The target is a bacterial protein annotated as a 4-fold beta flower domain-containing protein, and the sequence shown may be one domain of it: METTLYDHKGNPVCYLENDGIFYLFDGKQAGYIEENIVYAFTGHHLGWFEEGWIRDHKGRRVFYTSSATGSGPVTPTRHAKPLKASKRGPIKKEIRHRPRVKPVKSSSWSALSGEMFFYQ
The binder is a nanobody, a single small antibody domain, and it starts out as: QVQLQESGGGLVQAGGSLRLSCAASGSLPSDSVMGWYRQAPGKLRELVAAILSSGGTNYADSVKGRFTISRDNAKNTVYLQMNSLKAEDTAVYYCNAYNYLPTYLVIYWGQGTQVTVSS

Co-folded model of the target and the binder:
């Protein structure tokens, strides 16, 4: 139903709903997904959601979920989720940029692991 | 409605500095996000810097260490200090604001200000 996304320290940052919207826990829409491609509301292509991970343009880890799989370091211990505030109103999506070519996966964490990932 | 007004663009020689300002008319929510983007001819608009109302920032790799974003919440104004300018920085610079209203979210864009860096 919903999937919580955790940063490199195990902090819950946002959750993905069935409508394809990433919500912060204060109810703000942060970004959205089209198939497995992650976008900002500015239309900027941010990365990919695959195998329980969101990865950036350099293949670096941005977020993990409870279903994260694959070889590599163990995911950080997940911290408790806050209560979800009421979702804010709908957003008009801007015209999407063309997705970049998917990079080779990296074991490194993105410096943008956290809320700022969505403000690109 | 919120309107964004950029100022401070112009012609500058490489190695020089400019300070861009963007004032928001009207009231922005306390949790707004503001930013600077740029678009060169034939290219997509790209992030330069973003700043949360709490002060958290993000910079494009190409400007880290040279540009500084800041905001004055009392004046509803965001600034971009641009140092060590290069020809590659030539573009129209746009400010934006995420306006989180109770009934909808709107991203407002300014009209843009030209920055031209001559070699």
């Amino acid at each position: 139903m919903e999937t919580t996304l955790y940063d490199h320290k195990g902090n819950p940052v946002c959750y993905l709903e069935n409508d394809g919207i990433f919500y912060l826990f204060d109810g703000k829409q942060a970004g959205y997904i089209e198939e497995n491609i992650v976008y900002a509301f500015t239309g900027h292509h941010l990365g990919w959601f695959e195998e329980g991970w969101i990865r950036d343009h350099k293949g670096r880890r941005v977020f993990y979920t409870s279903s994260a799989t694959g070889s590599g370091p163990v995911t950080p211990t997940r911290h408790a989720k806050p209560l979800k505030a009421s979702k804010r109103g709908p957003i008009k999506k801007e015209i999407r940029h063309r997705p970049r070519v998917k990079p080779v996966k990296s074991s490194s964490w993105s410096a943008l692991s956290g809320e700022m990932f969505f403000y690109q | 409605q919120v309107q964004l007004q950029e100022s401070g663009g112009g012609l500058v020689q490489a190695g020089g500095s400019l300070r861009l300002s963007c004032a928001a008319s009207g009231s922005l929510p306390s949790d707004s996000v503001m930013g600077w983007y740029r678009q060169a001819p034939g290219k997509l608009r790209e992030l330069v810097a973003a700043i949360l109302s709490s002060g958290g920032t993000n910079y494009a790799d190409s400007v880290k260490g040279r540009f500084t974003i800041s905001r004055d919440n009392a004046k509803n104004t965001v600034y971009l200090q641009m140092n060590s300018l290069k020809a590659e920085d030539t573009a129209v610079y746009y400010c934006n604001a995420y306006n989180y209203l109770p009934t909808y979210l709107v991203i407002y864009w300014g009209q843009g200000t030209q920055v031209t860096v001559s070699s």

Residues are counted one by one along each chain shown, so the nanobody's numbers don't follow an antibody numbering scheme. Everything here, structures and outcomes alike, comes from computer prediction, and nothing has been checked at the bench.

The site on the target has two parts. One is a helical stretch near the end of the chain, with Glu115, Met116, Phe118 and Tyr119. The other is a set of loops that bring charge (Asp26, Lys28, Lys58, Lys87, Arg88, Glu94) and nonpolar surface (Phe41, Pro90, Ile91, Leu112).

In the starting model, the binder's CDR1 and CDR2 place Val33, Leu52 and Asn58 against the helix, where Tyr98 of CDR3 joins them at Tyr119. Asp31 of CDR1 and Tyr100 of CDR3 meet the target's Lys28, while Leu105 and Ile107, further along CDR3, cover Ile91, Phe41 and Thr42. At the edge, the framework residues Arg45 and Asp61 form salt bridges with the target's Glu94 and Lys58.

Each trial mutates the best design so far, which at first is the starting design. Mutations are carried forward only when the result is predicted to be an improvement.

Trial 1 puts glutamate in place of Asp31, tyrosine in place of Val33 and valine in place of Leu52. Together they leave the predicted hold of the binder on the target far looser than in the best design so far. Asp31 had a salt bridge with the target's Arg88 and a backbone hydrogen bond to Lys28, Val33 sat against Tyr119, and Leu52 covered Met116 and Tyr119. The model finds no dependable placement for the variant, so its new contacts can't be read. One possible reason is that tyrosine is too bulky for the place Val33 fills.

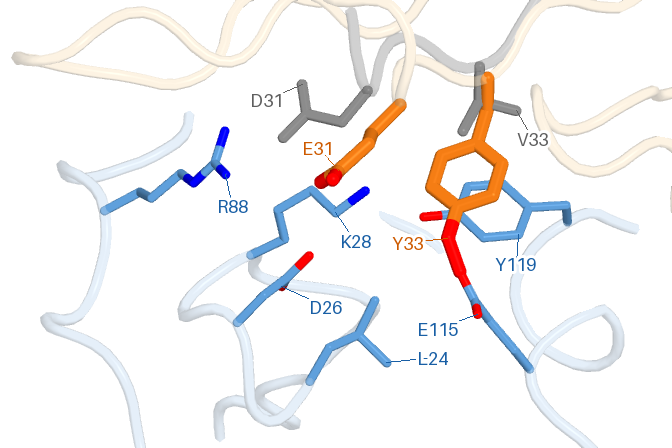
Glutamate in place of Asp31 and tyrosine in place of Val33, with the old side chains gray, the new ones orange and the target's residues, including Lys28, Arg88 and Tyr119, blue. Dashes in these pictures mark polar contacts in a single prediction; the discussion ignores those that don't recur across predictions.

Trial 2 combines glutamate in place of Asp31, isoleucine in place of Tyr98 and histidine in place of Pro102. From what the model says, this set likely diminishes binding by a large margin. Tyr98 had been stacked against the target's Tyr119, and Pro102 sat at the margin, near Gly89. Again the variant's position on the target is too uncertain to interpret. Glutamate keeps the negative charge of Asp31 but is longer, which may upset a tight arrangement around Lys28 and Arg88. The trial can't separate that from the other two changes.

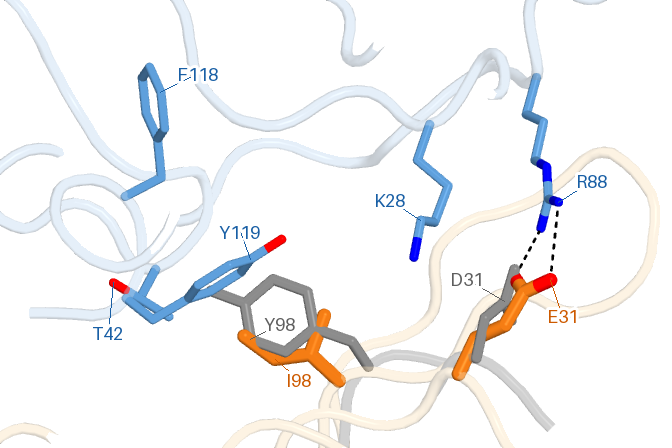
Glutamate in place of Asp31 and isoleucine in place of Tyr98, near the target's Lys28, Arg88, Phe118 and Tyr119.

Trial 3 brings in methionine for Val33, tyrosine for Leu52 and isoleucine for Asn58. The triple variant's affinity probably sinks far below that of the best design so far. All three positions face the target's helix: Val33 meets Tyr119, Leu52 meets Met116 and Tyr119, and Asn58 meets Met116. No trustworthy bound arrangement comes out for the variant. Tyrosine is much larger than leucine and may crowd position 52, but the three changes arrive together and can't be judged one by one.

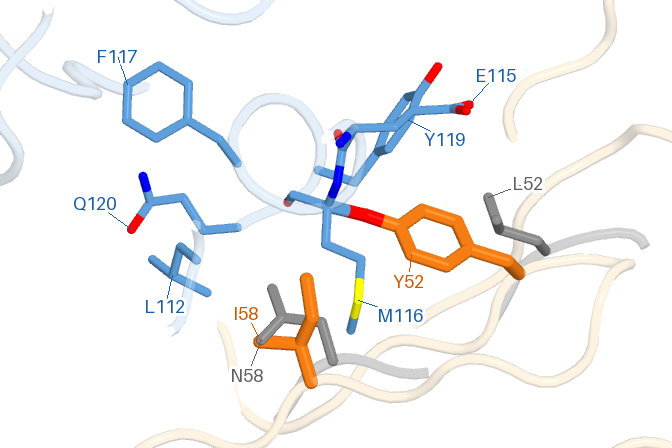
Tyrosine in place of Leu52 and isoleucine in place of Asn58, near the target's Leu112, Met116, Tyr119 and Gln120.

Trial 4 has isoleucine in place of Val33, serine in place of Gly56 and phenylalanine in place of Tyr98. The variant is likely a far poorer binder than the best design so far. On paper these are gentle swaps. Isoleucine is slightly larger than valine, serine adds a small polar group close to the target's Met116, and phenylalanine keeps the ring of Tyr98 while dropping its hydroxyl. The model is unsure where the variant sits, and the earlier contacts don't explain so large a loss.

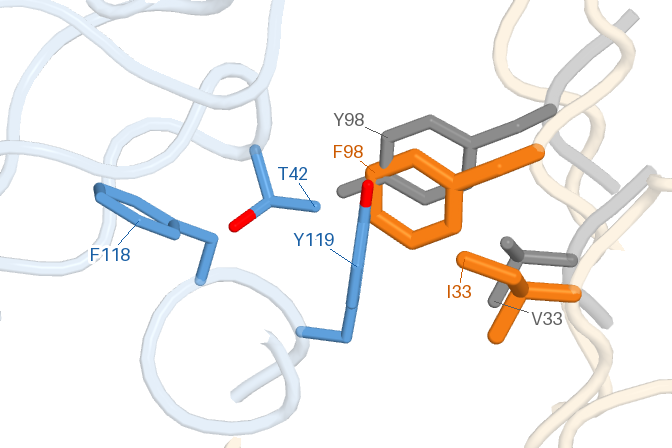
Phenylalanine in place of Tyr98 and isoleucine in place of Val33, near the target's Thr42, Phe118 and Tyr119.

Trial 5 tests aspartate in place of Tyr100 with tyrosine in place of Thr103. Versus the best design so far, the pair is predicted to bind worse. Tyr100 had lain against the target's Lys28, with side-chain hydrogen bonds to Tyr119 and to the backbone of Gln29. Thr103 was only loosely in touch with Gly89 and Pro90. The variant's pose can't be relied on. Aspartate could in principle attract Lys28, but it has no aromatic surface to replace the lost ring, and that may be the larger cost.

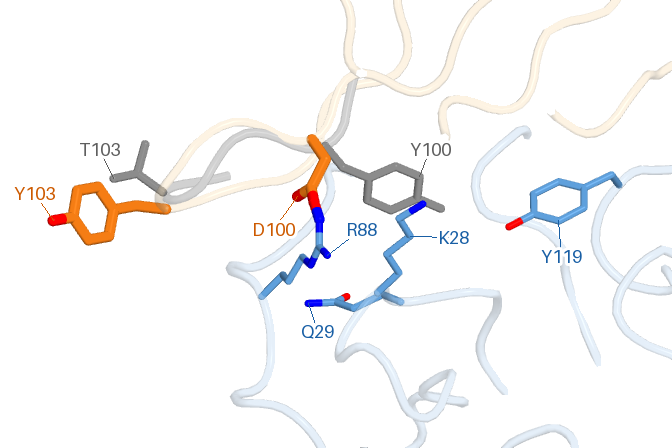
Aspartate in place of Tyr100 and tyrosine in place of Thr103, near the target's Lys28, Gln29, Arg88 and Tyr119.

Trial 6 places tyrosine at two positions, in place of Asp31 and in place of Ile107. The double mutation leaves the binder's predicted hold on the target far looser than in the best design so far. Ile107 had covered the target's Phe41 and Thr42, and Asp31 had faced Lys28 and Arg88. Where the variant would sit is left unresolved. Tyrosine carries no negative charge to answer those two basic residues, a likely part of the loss, though the change at Ile107 may also contribute.

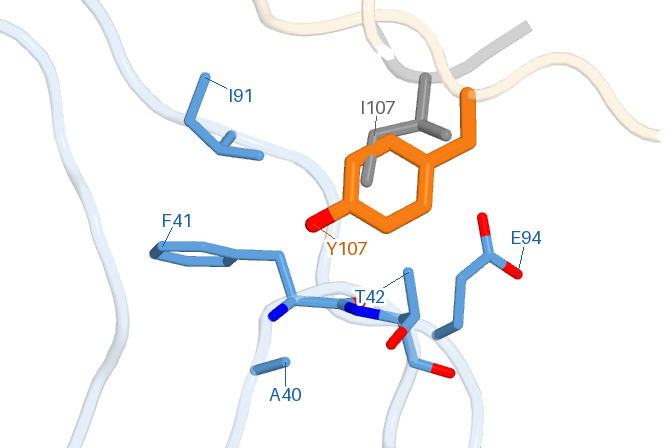
Tyrosine in place of Ile107, near the target's Phe41, Thr42, Ile91 and Glu94.

Trial 7 makes a single mutation, tryptophan in place of Tyr100. From what the model says, it likely enhances binding by a large margin, and Trp100 is carried forward. The new side chain covers the target's Lys28, Arg88 and Tyr119, and still forms a hydrogen bond to the backbone of Gln29. Its own backbone adds one to Arg88. Nearby, Asp31 trades its backbone hydrogen bond to Lys28 for a salt bridge, and Leu105 loses a backbone pairing with Pro90. Tryptophan's larger aromatic surface probably accounts for much of the gain.

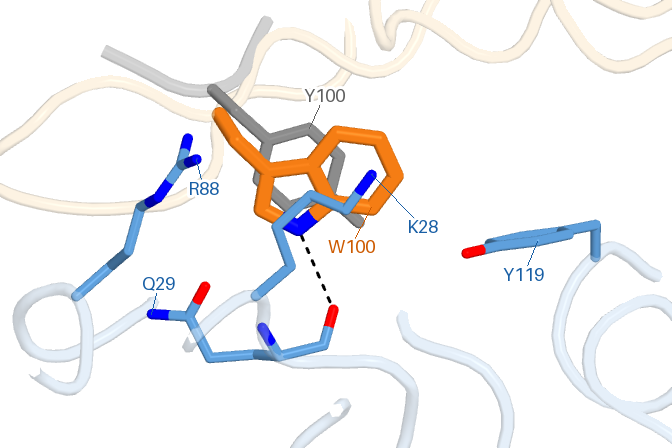
Tryptophan in place of Tyr100, near the target's Lys28, Gln29, Arg88 and Tyr119.

Trial 8 is another single mutation, glycine in place of Ala50 in CDR2. The variant's affinity probably sinks below that of the best design so far. Ala50 lies close to the target's Met116 and Tyr119, and glycine stays near Met116 only. The whole binder also shifts. Leu47 moves from Gln120 to Met116, Leu52 leaves Met116 for Glu115, and Tyr37 loses Gln120. Removing even one methyl group seems to unsettle the packing around the helix.

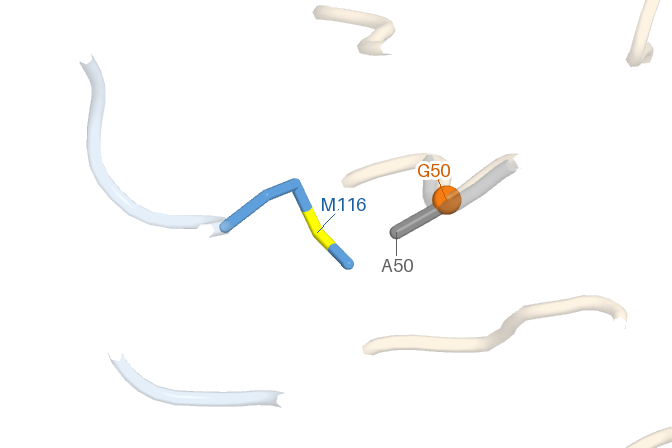
Glycine in place of Ala50, near the target's Met116, with the old binder laid onto the new pose.

Trial 9 joins phenylalanine in place of Leu52, tyrosine in place of Trp100 and proline in place of Tyr104. The variant is likely a far poorer binder than the best design so far. The change at position 100 brings back the starting residue, giving up the broader cover over the target's Lys28, Arg88 and Tyr119. Tyr104 had only light contact with the loop from Gly89 to Ile91 and with Gln29. The variant has no clear bound position. Losing tryptophan's extra surface fits the setback, but it is only one of three changes.

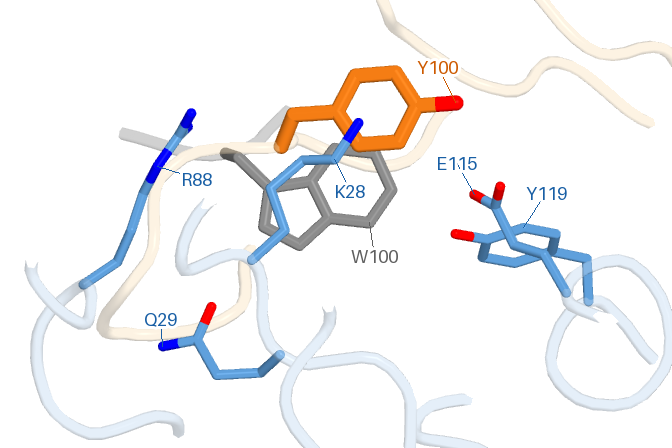
Tyrosine in place of Trp100, near the target's Lys28, Gln29, Arg88 and Tyr119, with the variant laid onto the earlier design's pose.

Trial 10 changes two CDR3 residues, with asparagine in place of Thr103 and threonine in place of Leu105. Versus the best design so far, the pair is predicted to bind better, and both mutations are carried forward. Leu105 had covered the target's Phe41 and Ile91. Thr105 gives up Phe41 but keeps Ile91, pairs backbone to backbone with Pro90, and adds a side-chain hydrogen bond to the backbone of Gly89. Asn103 stays near Gly89 and Pro90. The extra hydrogen bonding along this loop is a plausible reason, though the trial doesn't separate the two mutations.

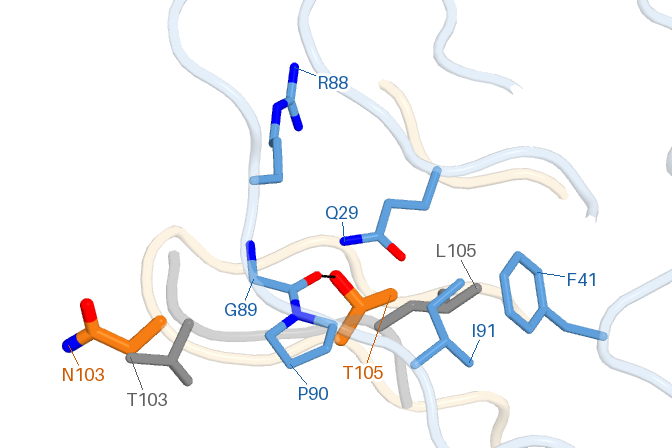
Threonine in place of Leu105 and asparagine in place of Thr103, near the target's Phe41, Gly89, Pro90 and Ile91.

Trial 11 sets aspartate in place of Trp100 and serine in place of Asn103. The two mutations leave the binder's predicted hold on the target far looser than in the best design so far. Trp100 had covered the target's Lys28, Arg88 and Tyr119, while Asn103 made only light contact with Gly89 and Pro90. The variant's placement is too doubtful to describe. As with aspartate in trial 5, a negative charge near two basic residues doesn't appear to make up for a missing aromatic ring.

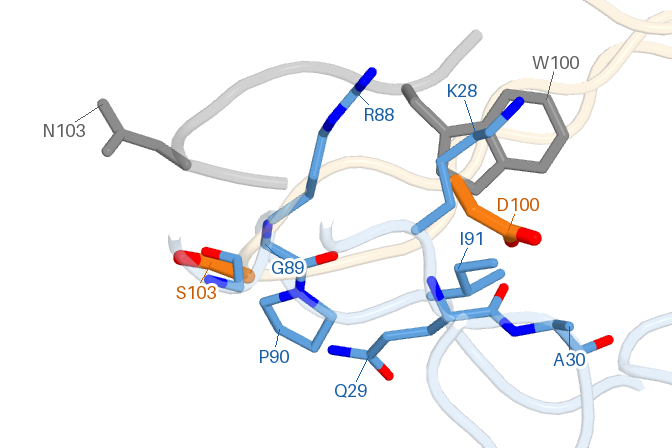
Aspartate in place of Trp100 and serine in place of Asn103, near the target's Lys28, Gln29, Arg88 and Gly89, with the variant laid onto the earlier design's pose.

Trial 12 uses phenylalanine in place of Leu52 and leucine in place of both Tyr98 and Tyr104. From what the model says, the set likely diminishes binding by a large margin. Yet the contacts look much the same. Phe52 still covers the target's Met116 and Tyr119, Leu98 still touches Tyr119, and Leu104 stays near Gly89 and Pro90. Ile107 gains Glu94, while Asn58 loses Leu112. That small loss hardly explains the size of the drop.

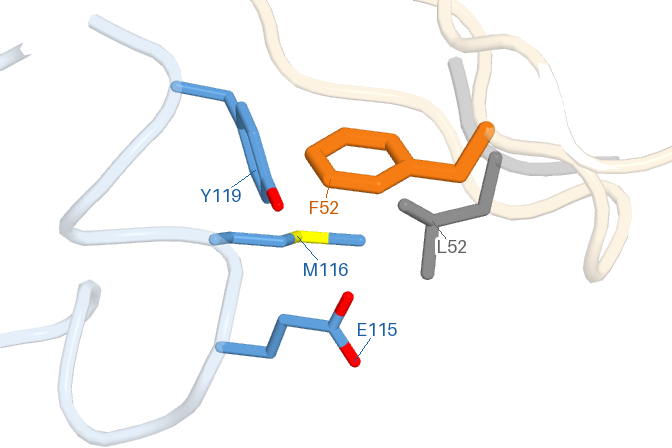
Phenylalanine in place of Leu52, near the target's Glu115, Met116 and Tyr119.

Trial 13 makes one mutation, threonine in place of Gly56 in CDR2. The variant's affinity probably stays level with that of the best design so far, so Gly56 is kept. Both residues lie only at the fringe of the target's Met116. Elsewhere, Ile107 picks up Thr42. A position with so little contact probably has little to gain or lose from a small side chain.

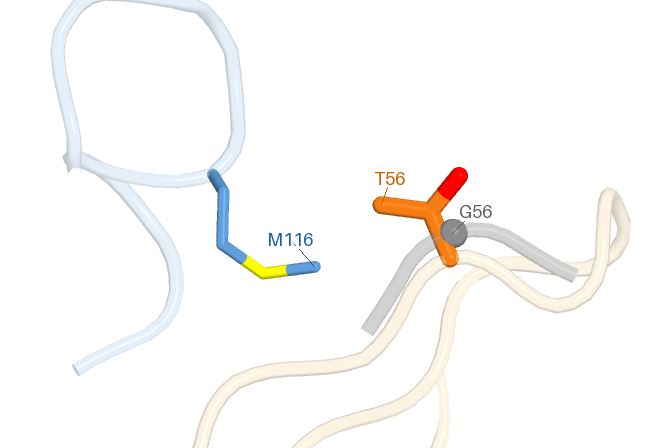
Threonine in place of Gly56, near the target's Met116.

Trial 14 includes tyrosine in place of Asp31, methionine in place of Asn58 and valine in place of Pro102. The variant is likely a far poorer binder than the best design so far. Met58 keeps the target's Leu112 and Met116 and adds Gln120, and Val102 keeps the backbone pairing with Gly89. Tyr31, however, has no lasting contact with the target, where Asp31 had held Lys28 and Arg88. The missing negative charge is the most visible loss, though it isn't tested alone.

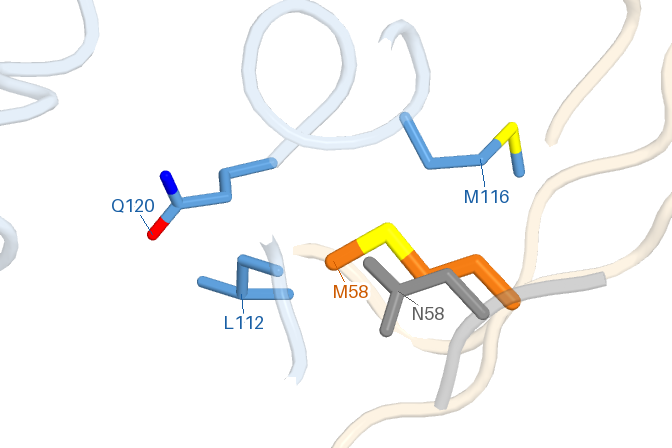
Methionine in place of Asn58, near the target's Leu112, Met116 and Gln120.

Trial 15 pairs valine in place of Thr57 with phenylalanine in place of Thr105. Versus the best design so far, the pair is predicted to bind about equally well, and neither mutation is kept. Phe105 covers the target's Gln29, Phe41 and Ile91 and keeps the backbone pairing with Pro90, but loses the side-chain hydrogen bond to Gly89. Ile107 lets go of Ile91, and Val57, like Thr57, stays at the edge of Met116. The added nonpolar contact may roughly offset the lost hydrogen bond.

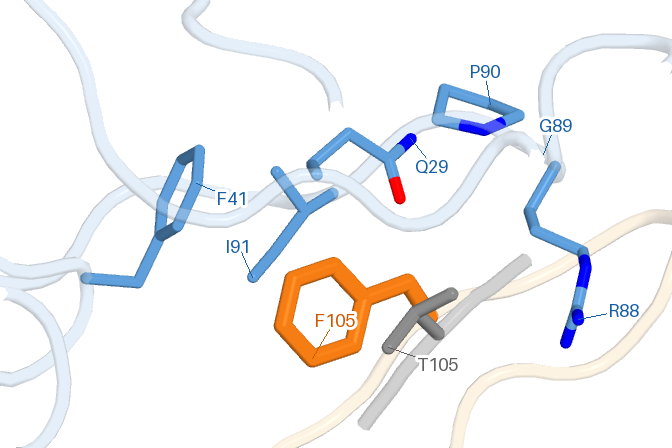
Phenylalanine in place of Thr105, near the target's Gln29, Phe41, Gly89, Pro90 and Ile91.

Trial 16 introduces phenylalanine in place of Leu52, asparagine in place of Leu101 and tyrosine in place of Pro102. Together they leave the binder's predicted hold on the target far looser than in the best design so far. Several contacts actually grow. Phe52 adds the target's Glu115 to Met116 and Tyr119, Tyr102 reaches Arg88, and Tyr98 reaches Ile91. The backbone pairings of residues 101 and 102 with Gly89 survive, and only the touch between Asn58 and Leu112 goes. The contacts don't account for the result.

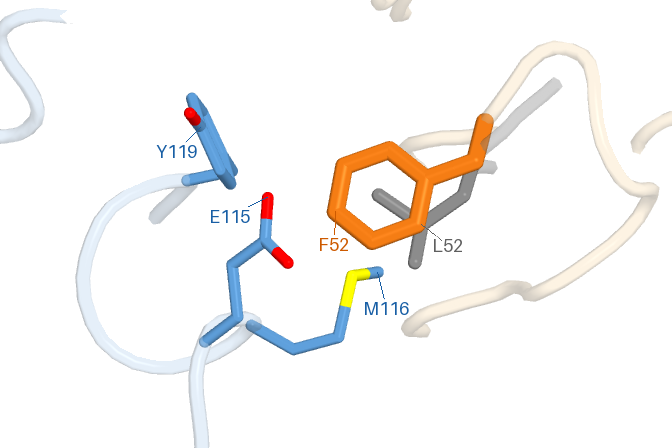
Phenylalanine in place of Leu52, near the target's Glu115, Met116 and Tyr119.

Trial 17 pairs histidine in place of Tyr98 with phenylalanine in place of Trp100. From what the model says, the pair likely diminishes binding by a large margin. His98 still touches the target's Tyr119. Phe100 still covers Lys28 and Arg88, with a backbone hydrogen bond to Arg88, but no longer reaches Tyr119. Phenylalanine's smaller ring is a reasonable explanation, although the histidine may share the blame.

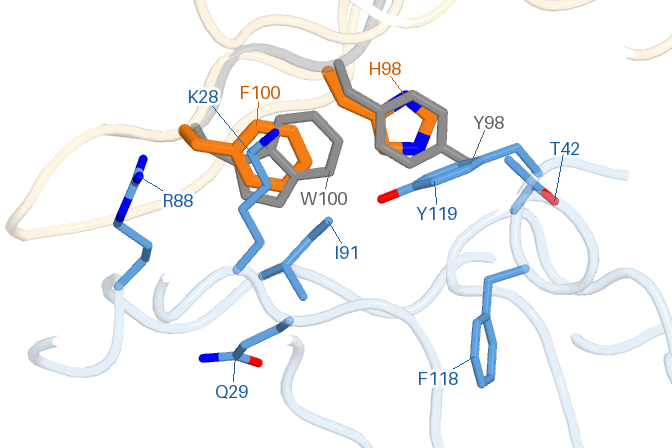
Phenylalanine in place of Trp100 and histidine in place of Tyr98, near the target's Lys28, Gln29, Arg88 and Tyr119.

Trial 18 installs isoleucine in place of both Leu52 and Asn58, and threonine in place of Asn103. The variant's affinity probably rises above that of the best design so far, and all three mutations are carried forward. Ile52 keeps the target's Met116 and Tyr119, Ile58 keeps Leu112 and Met116, and Thr103, the starting residue restored, stays near Gly89 and Pro90. Tyr37 gains a hydrogen bond to the backbone of Tyr119, and Ile107 gains Thr42. A nonpolar side chain at position 58 should suit Leu112 and Met116 better than asparagine does, but the trial doesn't isolate it.

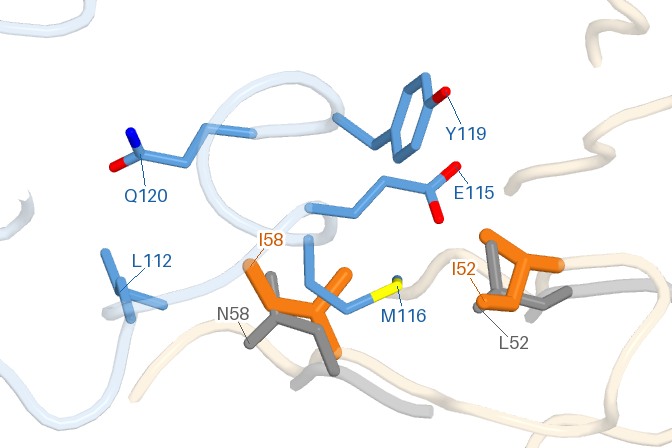
Isoleucine in place of Asn58 and in place of Leu52, near the target's Leu112, Met116, Tyr119 and Gln120.

Trial 19 carries tyrosine in place of Gly56, valine in place of Leu101 and arginine in place of Tyr104. The variant is likely a poorer binder than the best design so far. Tyr56 does gain real contact with the target's Met116, and Arg104 remains near Gly89 and Pro90. But Val101 loses the backbone pairing with Gly89, and Trp100 loses its hydrogen bonds to Gln29 and Arg88. Those lost hydrogen bonds probably outweigh the gain at Met116.

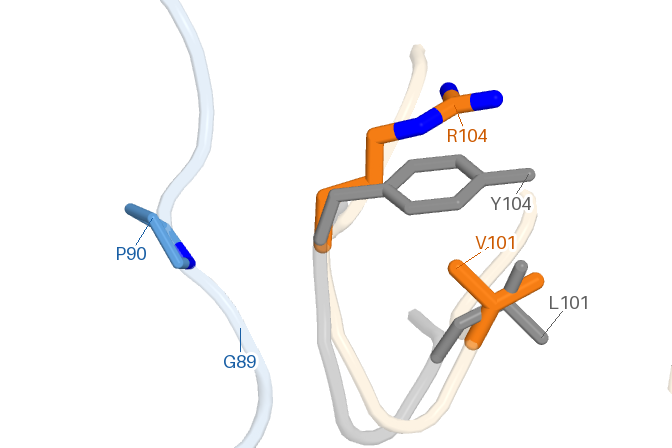
Valine in place of Leu101 and arginine in place of Tyr104, near the target's Gly89 and Pro90.

The overall best is therefore the design from trial 18, predicted to bind far better than the starting design. It differs from the start at four positions, with Ile52, Ile58, Trp100 and Thr105: QVQLQESGGGLVQAGGSLRLSCAASGSLPSDSVMGWYRQAPGKLRELVAAIISSGGTIYADSVKGRFTISRDNAKNTVYLQMNSLKAEDTAVYYCNAYNWLPTYTVIYWGQGTQVTVSS

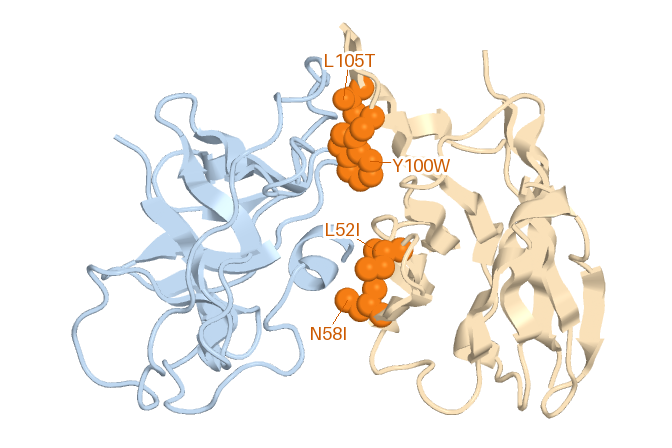
The whole final complex, with the target pale blue, the binder pale orange and the side chains that differ from the start shown as orange spheres.

What does this target want from a binder? The clearest answer is at position 100, where the predictions favor a large aromatic side chain over the target's Lys28, Arg88 and Tyr119. Tryptophan in place of tyrosine helps on its own, and every set that replaces Trp100 with tyrosine, phenylalanine or aspartate loses ground.

Beside it, the predictions favor keeping Asp31, whose negative charge answers Lys28 and Arg88. Glutamate and tyrosine there appear only in sets that do far worse, always with other mutations.

Against the helix, the binder needs nonpolar side chains of the right size. Isoleucine at positions 52 and 58 belongs to an improved set, while phenylalanine, tyrosine and valine at 52 appear only in sets that fall far behind. Isoleucine at 58 also appears in one losing set, so its own value remains uncertain. Ala50 is better left alone, since glycine there hurts by itself. Val33 and Tyr98 are also safest unchanged, though no trial isolates either one.

Along the target's loop from Arg88 to Ile91, the predictions favor a CDR3 that keeps its backbone hydrogen bonds. Threonine at 105 fits that pattern, and phenylalanine looks about as good in the one set that tries it. Position 56 tolerates threonine but promises little. The main things to avoid are giving up the aromatic surface at 100, removing the charge at 31 and putting bulky rings at 52. It is also unwise to judge a variant by its contacts alone, because some sets keep nearly all of them and are still predicted to bind far worse.